# Nanobody variants against a CooT family nickel-binding protein

The target is a CooT family nickel-binding protein from Bacillota.

Target sequence: MCLANVYKGQEAPENLVLGNVQRIDIQNGQVFLTDLMDRQVVIEGELVSVDLVGNVAIVRETVR

Starting nanobody sequence: DVQLVESGGGLVQAGGSLRLSCAASGFTFSDDIMYWGRQAPGKGREWVSDIGDDGGSTYYASSVKGRFTISRDNAKNTLYLQMNNLKPEDTALYYCVKGLRSRSIIIGFVWGQGTQVTVSS

All structures and binding outcomes here are computed predictions, not measurements.

## 1. Position 35

The predicted verdict on Y to S at position 35, in the binder's CDR1, is much weaker binding. Y35 hydrogen-bonds to target Q30 and rests against Q30 and F32. Serine keeps a hydroxyl but probably cannot reach these partners, and the variant has no reliable binding pose. The starting sequence remains the working design.

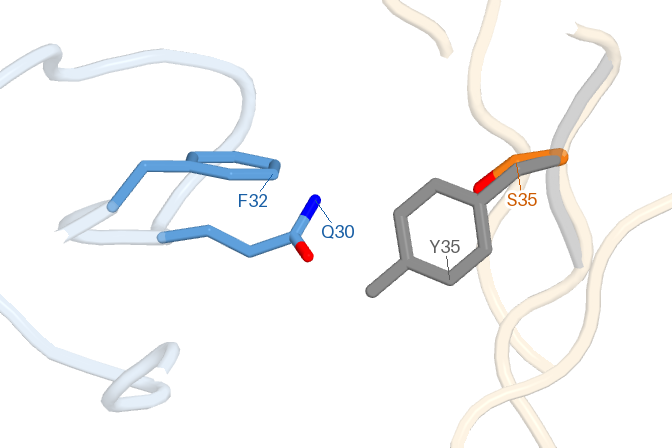
Y (gray) to S (orange) at position 35, overlaid on the earlier pose, with target Q30 and F32 in blue. Dashes in these pictures mark polar contacts in a single prediction; the text follows the consensus of the predictions, so the two can differ.

## 2. Position 35

The binder is changed from Y to V at position 35, and predicted binding is severely impaired. No dependable complex emerges. Valine offers neither the ring nor the hydroxyl that meets target Q30 and F32, suggesting that a small hydrophobic group is insufficient. Y35 stays.

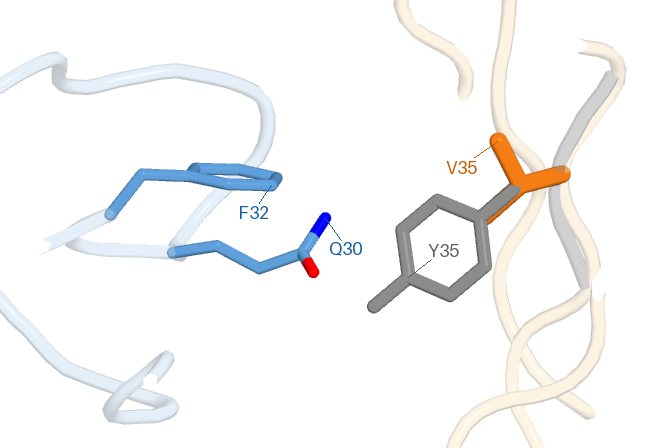
Y to V at position 35, overlaid on the earlier pose, with target Q30 and F32.

## 3. Positions 50 and 59

The variant with D to S at position 50 and Y to L at position 59 is expected to bind far less tightly than the working design. In CDR2, D50 hydrogen-bonds to target Q27, N28 and Q30, while Y59 hydrogen-bonds to Q27 and lies against Q27 and N28. The variant cannot be placed with confidence, and this comparison does not separate the substitutions. Neither is kept.

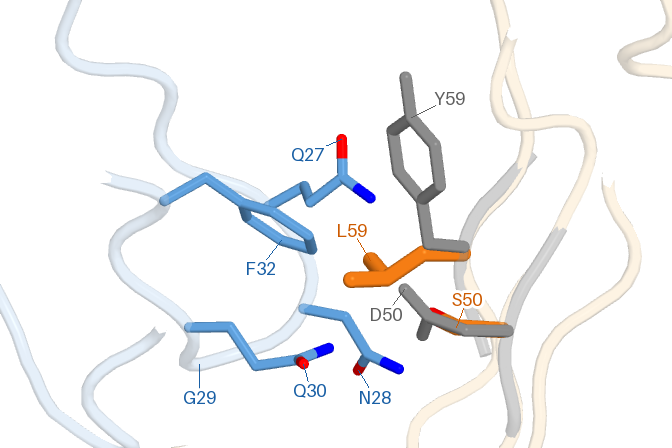
D to S at position 50 and Y to L at position 59, overlaid on the earlier pose, with target Q27, N28 and Q30.

## 4. Position 101

With R to L at position 101, in CDR3, predicted recognition of the target is much poorer. R101 forms a salt bridge with target E44, although it sits near the target's positive R64. Leucine leaves the pose uncertain, so losing the bridge apparently outweighs any relief from repulsion. R101 is retained.

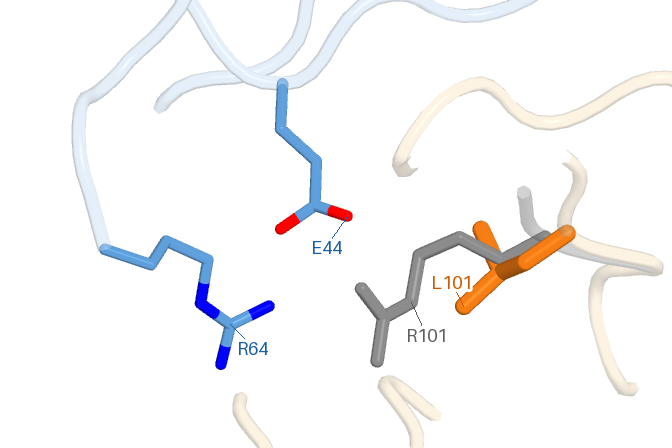
R to L at position 101, overlaid on the earlier pose, with target E44 and R64.

## 5. Position 53

Assessed against the target, D to W at position 53 gives a gain in predicted affinity. This CDR2 residue trades a salt bridge with target R64 for packing against it. A broad aromatic ring can favor both the aliphatic stem and the charged tip of arginine, which may be worth more than a charge pair competing with water. W53 enters the working design.

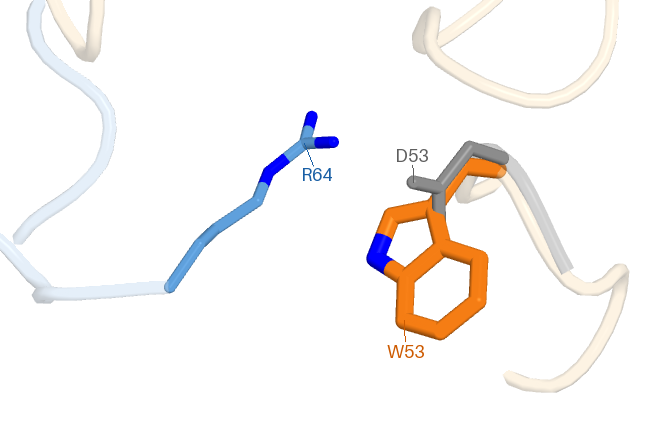
D to W at position 53, with target R64.

## 6. Position 53

After W to P at position 53, the binder is predicted to bind far more loosely. The ring that meets target R64 is gone, and no trustworthy pose results. Proline may also strain the CDR2 backbone. W53 is kept.

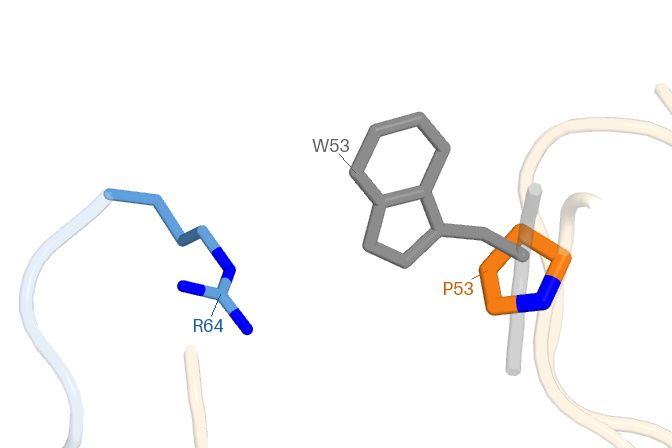
W to P at position 53, with target R64.

## 7. Positions 35 and 51

For Y to V at position 35 together with I to Y at position 51, the computed verdict is greatly worsened binding. Y35 engages target Q30 and F32, whereas I51 in CDR2 only grazes target N28. The variant's placement is unresolved. V35 alone is already very damaging in variant 2, so the effect of Y51 is unknown. Both are discarded.

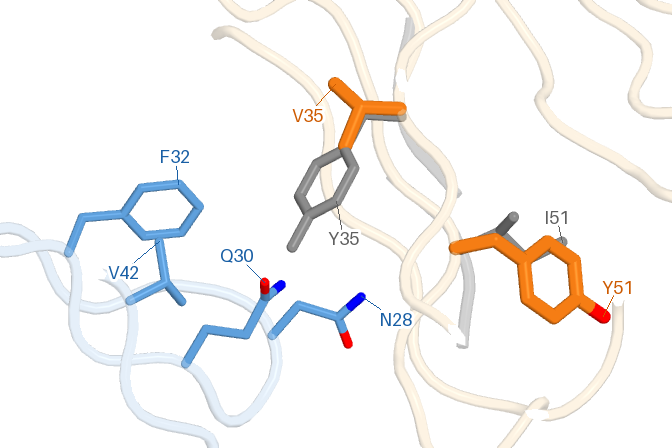
Y to V at position 35 and I to Y at position 51, overlaid on the earlier pose, with target N28, Q30, F32 and V42.

## 8. Position 50

Changing the binder from D to N at position 50 sharply impairs modelled binding. Although asparagine is nearly the same size, no convincing pose is found. It removes the charge and turns an acceptor into a donor, which suggests that the amides of target Q27, N28 and Q30 prefer a carboxylate partner. D50 stays.

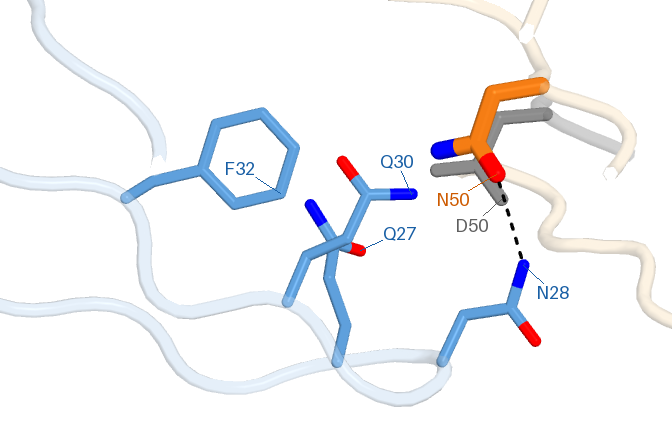
D to N at position 50, with target Q27, N28, Q30 and F32.

## 9. Position 50

The variant with only D to S at position 50 is expected to bind much less tightly than the working design. Its pose is unreliable, and a short, neutral serine probably cannot reproduce the hydrogen bonds to target Q27, N28 and Q30. This substitution could suffice to explain variant 3, though it does not show L59 to be harmless. D50 is retained.

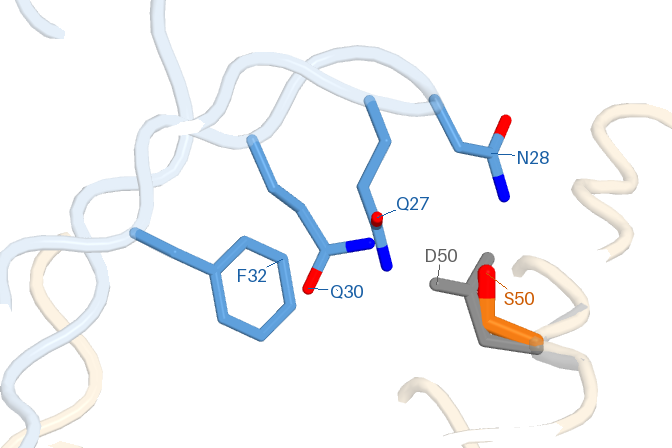
D to S at position 50, overlaid on the earlier pose, with target Q27, N28 and Q30.

## 10. Position 106

With I to V at position 106, in CDR3, predicted recognition is far poorer than in the working design. Both residues make a backbone-to-backbone hydrogen bond with V42, in a target strand, and both pack against it. The contacts therefore do not explain the result, although the missing methyl group may loosen the fit. I106 stays.

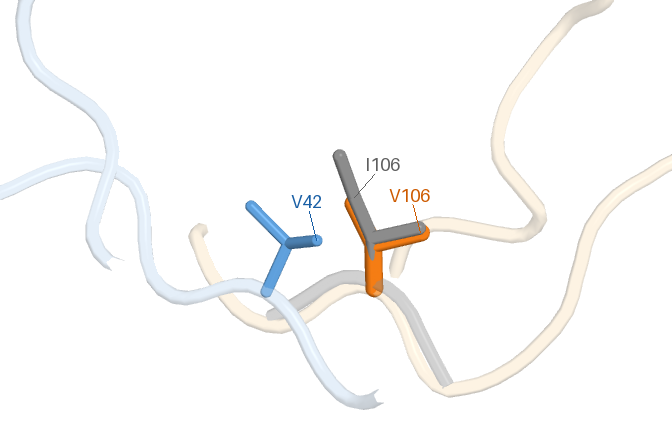
I to V at position 106, with target V42.

## 11. Position 33

Evaluated against the target, I to H at position 33 leaves computed affinity about the same. I33 in CDR1 lies against target Q30 and E44, while histidine packs against and hydrogen-bonds to target N28 and Q30. Binder D50 and T58 gain backbone hydrogen bonds to N28, but D50 loses its bond to Q30. These changes plausibly offset one another, and the working design keeps I33.

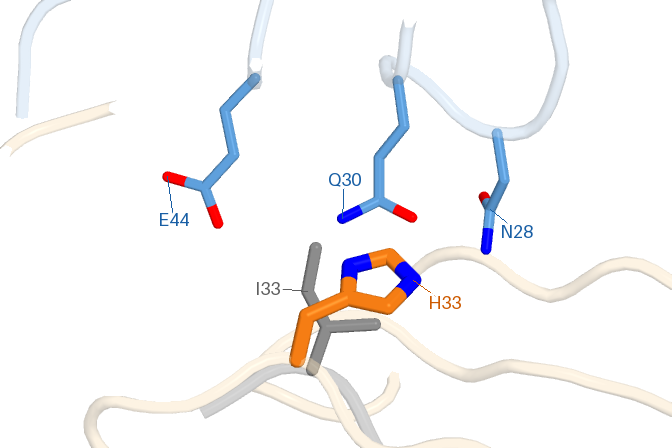
I to H at position 33, with target N28, Q30 and E44.

## 12. Positions 100 and 107

After L to I at position 100 and I to T at position 107, both in CDR3, the binder is predicted to bind more tightly. Before and after, residue 100 has no persistent target contact and residue 107 only brushes target Q40 and V41. Nearby, binder S104 exchanges a hydrogen bond to target E61 for one to the backbone of target T62, and binder I105 gains packing against E61. The benefit may come from a resettled loop, but neither substitution can be credited alone. Both are carried forward.

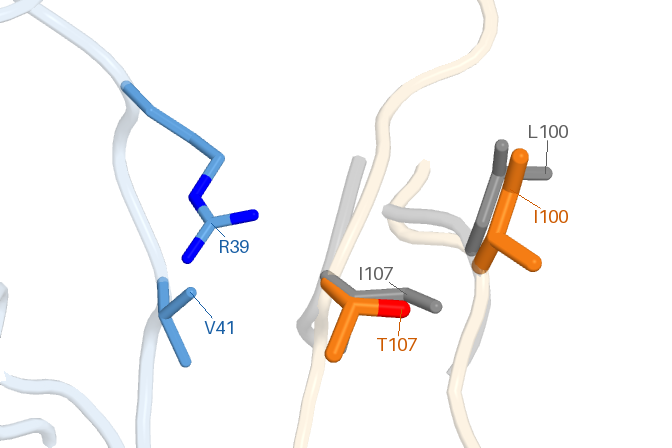
L to I at position 100 and I to T at position 107, with target R39 and V41.

## 13. Position 101

The predicted verdict on R to D at position 101 is much weaker binding. The variant has no well-defined pose. Aspartate cannot form the salt bridge with target E44 and may repel it. Together with variant 4, this points to a need for a long, positive side chain, and R101 stays.

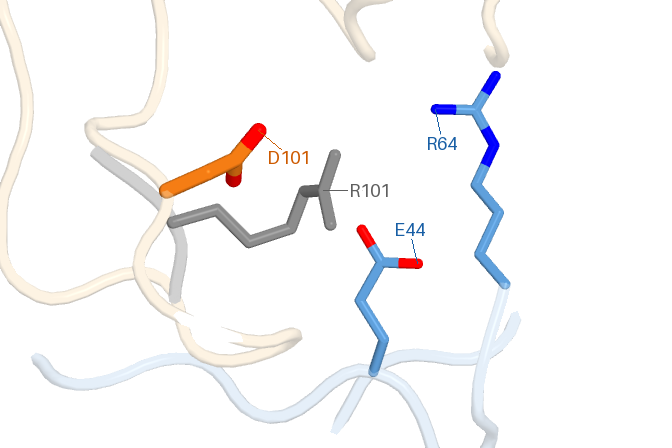
R to D at position 101, with target E44 and R64.

## 14. Position 52

The binder is changed from G to R at position 52, and predicted binding is enhanced. Either residue makes only marginal contact with target N28, so the contacts offer no explanation. Replacing a flexible glycine might steady CDR2. R52 joins the working design.

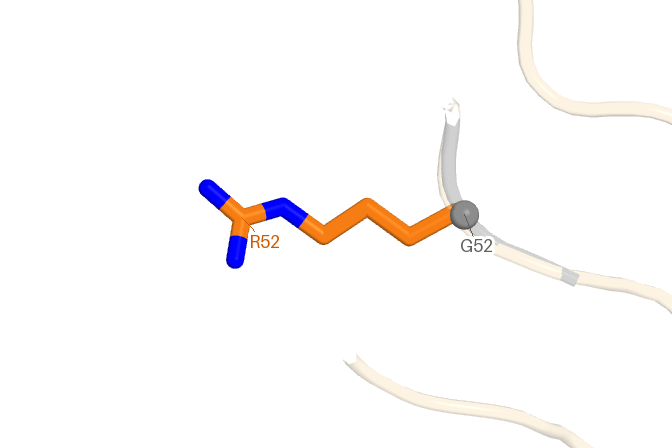
G to R at position 52, with no target residue near enough to be drawn.

## 15. Position 50

The variant with D to L at position 50 is expected to bind far less tightly than the working design. No secure pose is obtained. The leucine side chain cannot hydrogen-bond to target Q27, N28 or Q30 and, like asparagine and serine, lacks the carboxylate this site appears to need. D50 is kept.

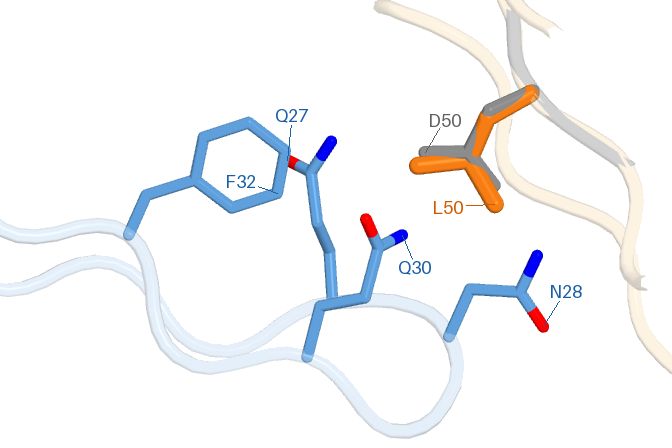
D to L at position 50, overlaid on the earlier pose, with target Q27, N28 and Q30.

## 16. Position 59

With Y to I at position 59, modelled recognition of the target is much poorer. Isoleucine still rests against target Q27 and N28, as tyrosine does, but the binder's framework residue W47 loses its packing against target F32 and its hydrogen bond to target Q40. The tyrosine ring may thus help hold a neighboring part of the interface in place. Y59 is retained.

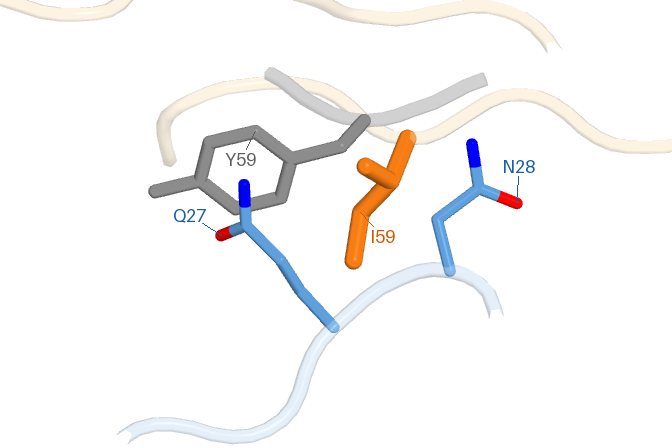
Y to I at position 59, with target Q27 and N28.

## Final design and target preferences

The best design is variant 14, which carries G to R at position 52, D to W at position 53, L to I at position 100 and I to T at position 107. It is predicted to bind far better than the starting nanobody, with a confidently modelled interface.

Final sequence: DVQLVESGGGLVQAGGSLRLSCAASGFTFSDDIMYWGRQAPGKGREWVSDIRWDGGSTYYASSVKGRFTISRDNAKNTLYLQMNNLKPEDTALYYCVKGIRSRSIITGFVWGQGTQVTVSS

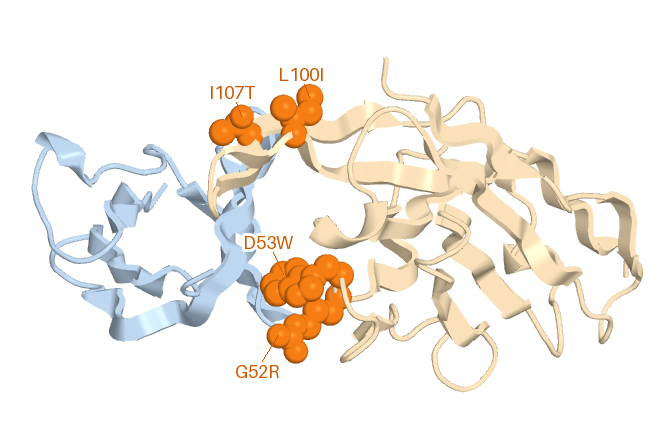
The final complex, with the target pale blue, the binder pale orange and side chains that differ from the start as orange spheres.

At the polar patch formed by target Q27, N28 and Q30, the predictions favor a carboxylate at binder position 50 and tyrosines at 35 and 59, with W47 meeting the nearby target F32 and Q40. Position 33 is more tolerant, accepting isoleucine or histidine.

Along the target strand bearing V42 and E44, they favor backbone pairing through binder I106 and S104, with isoleucine rather than valine at 106 and arginine at 101 to bridge to E44. Opposite target R64, a large aromatic side chain at binder position 53 is preferred to an acidic one. Binder R52 and the pair I100 and T107 also improve predicted binding despite little direct contact.

The predictions argue against neutral residues at 50, small or aliphatic replacements for the tyrosines, loss of the positive charge at 101 and proline at 53. Even conservative substitutions at 50 and 106 carry a large predicted cost.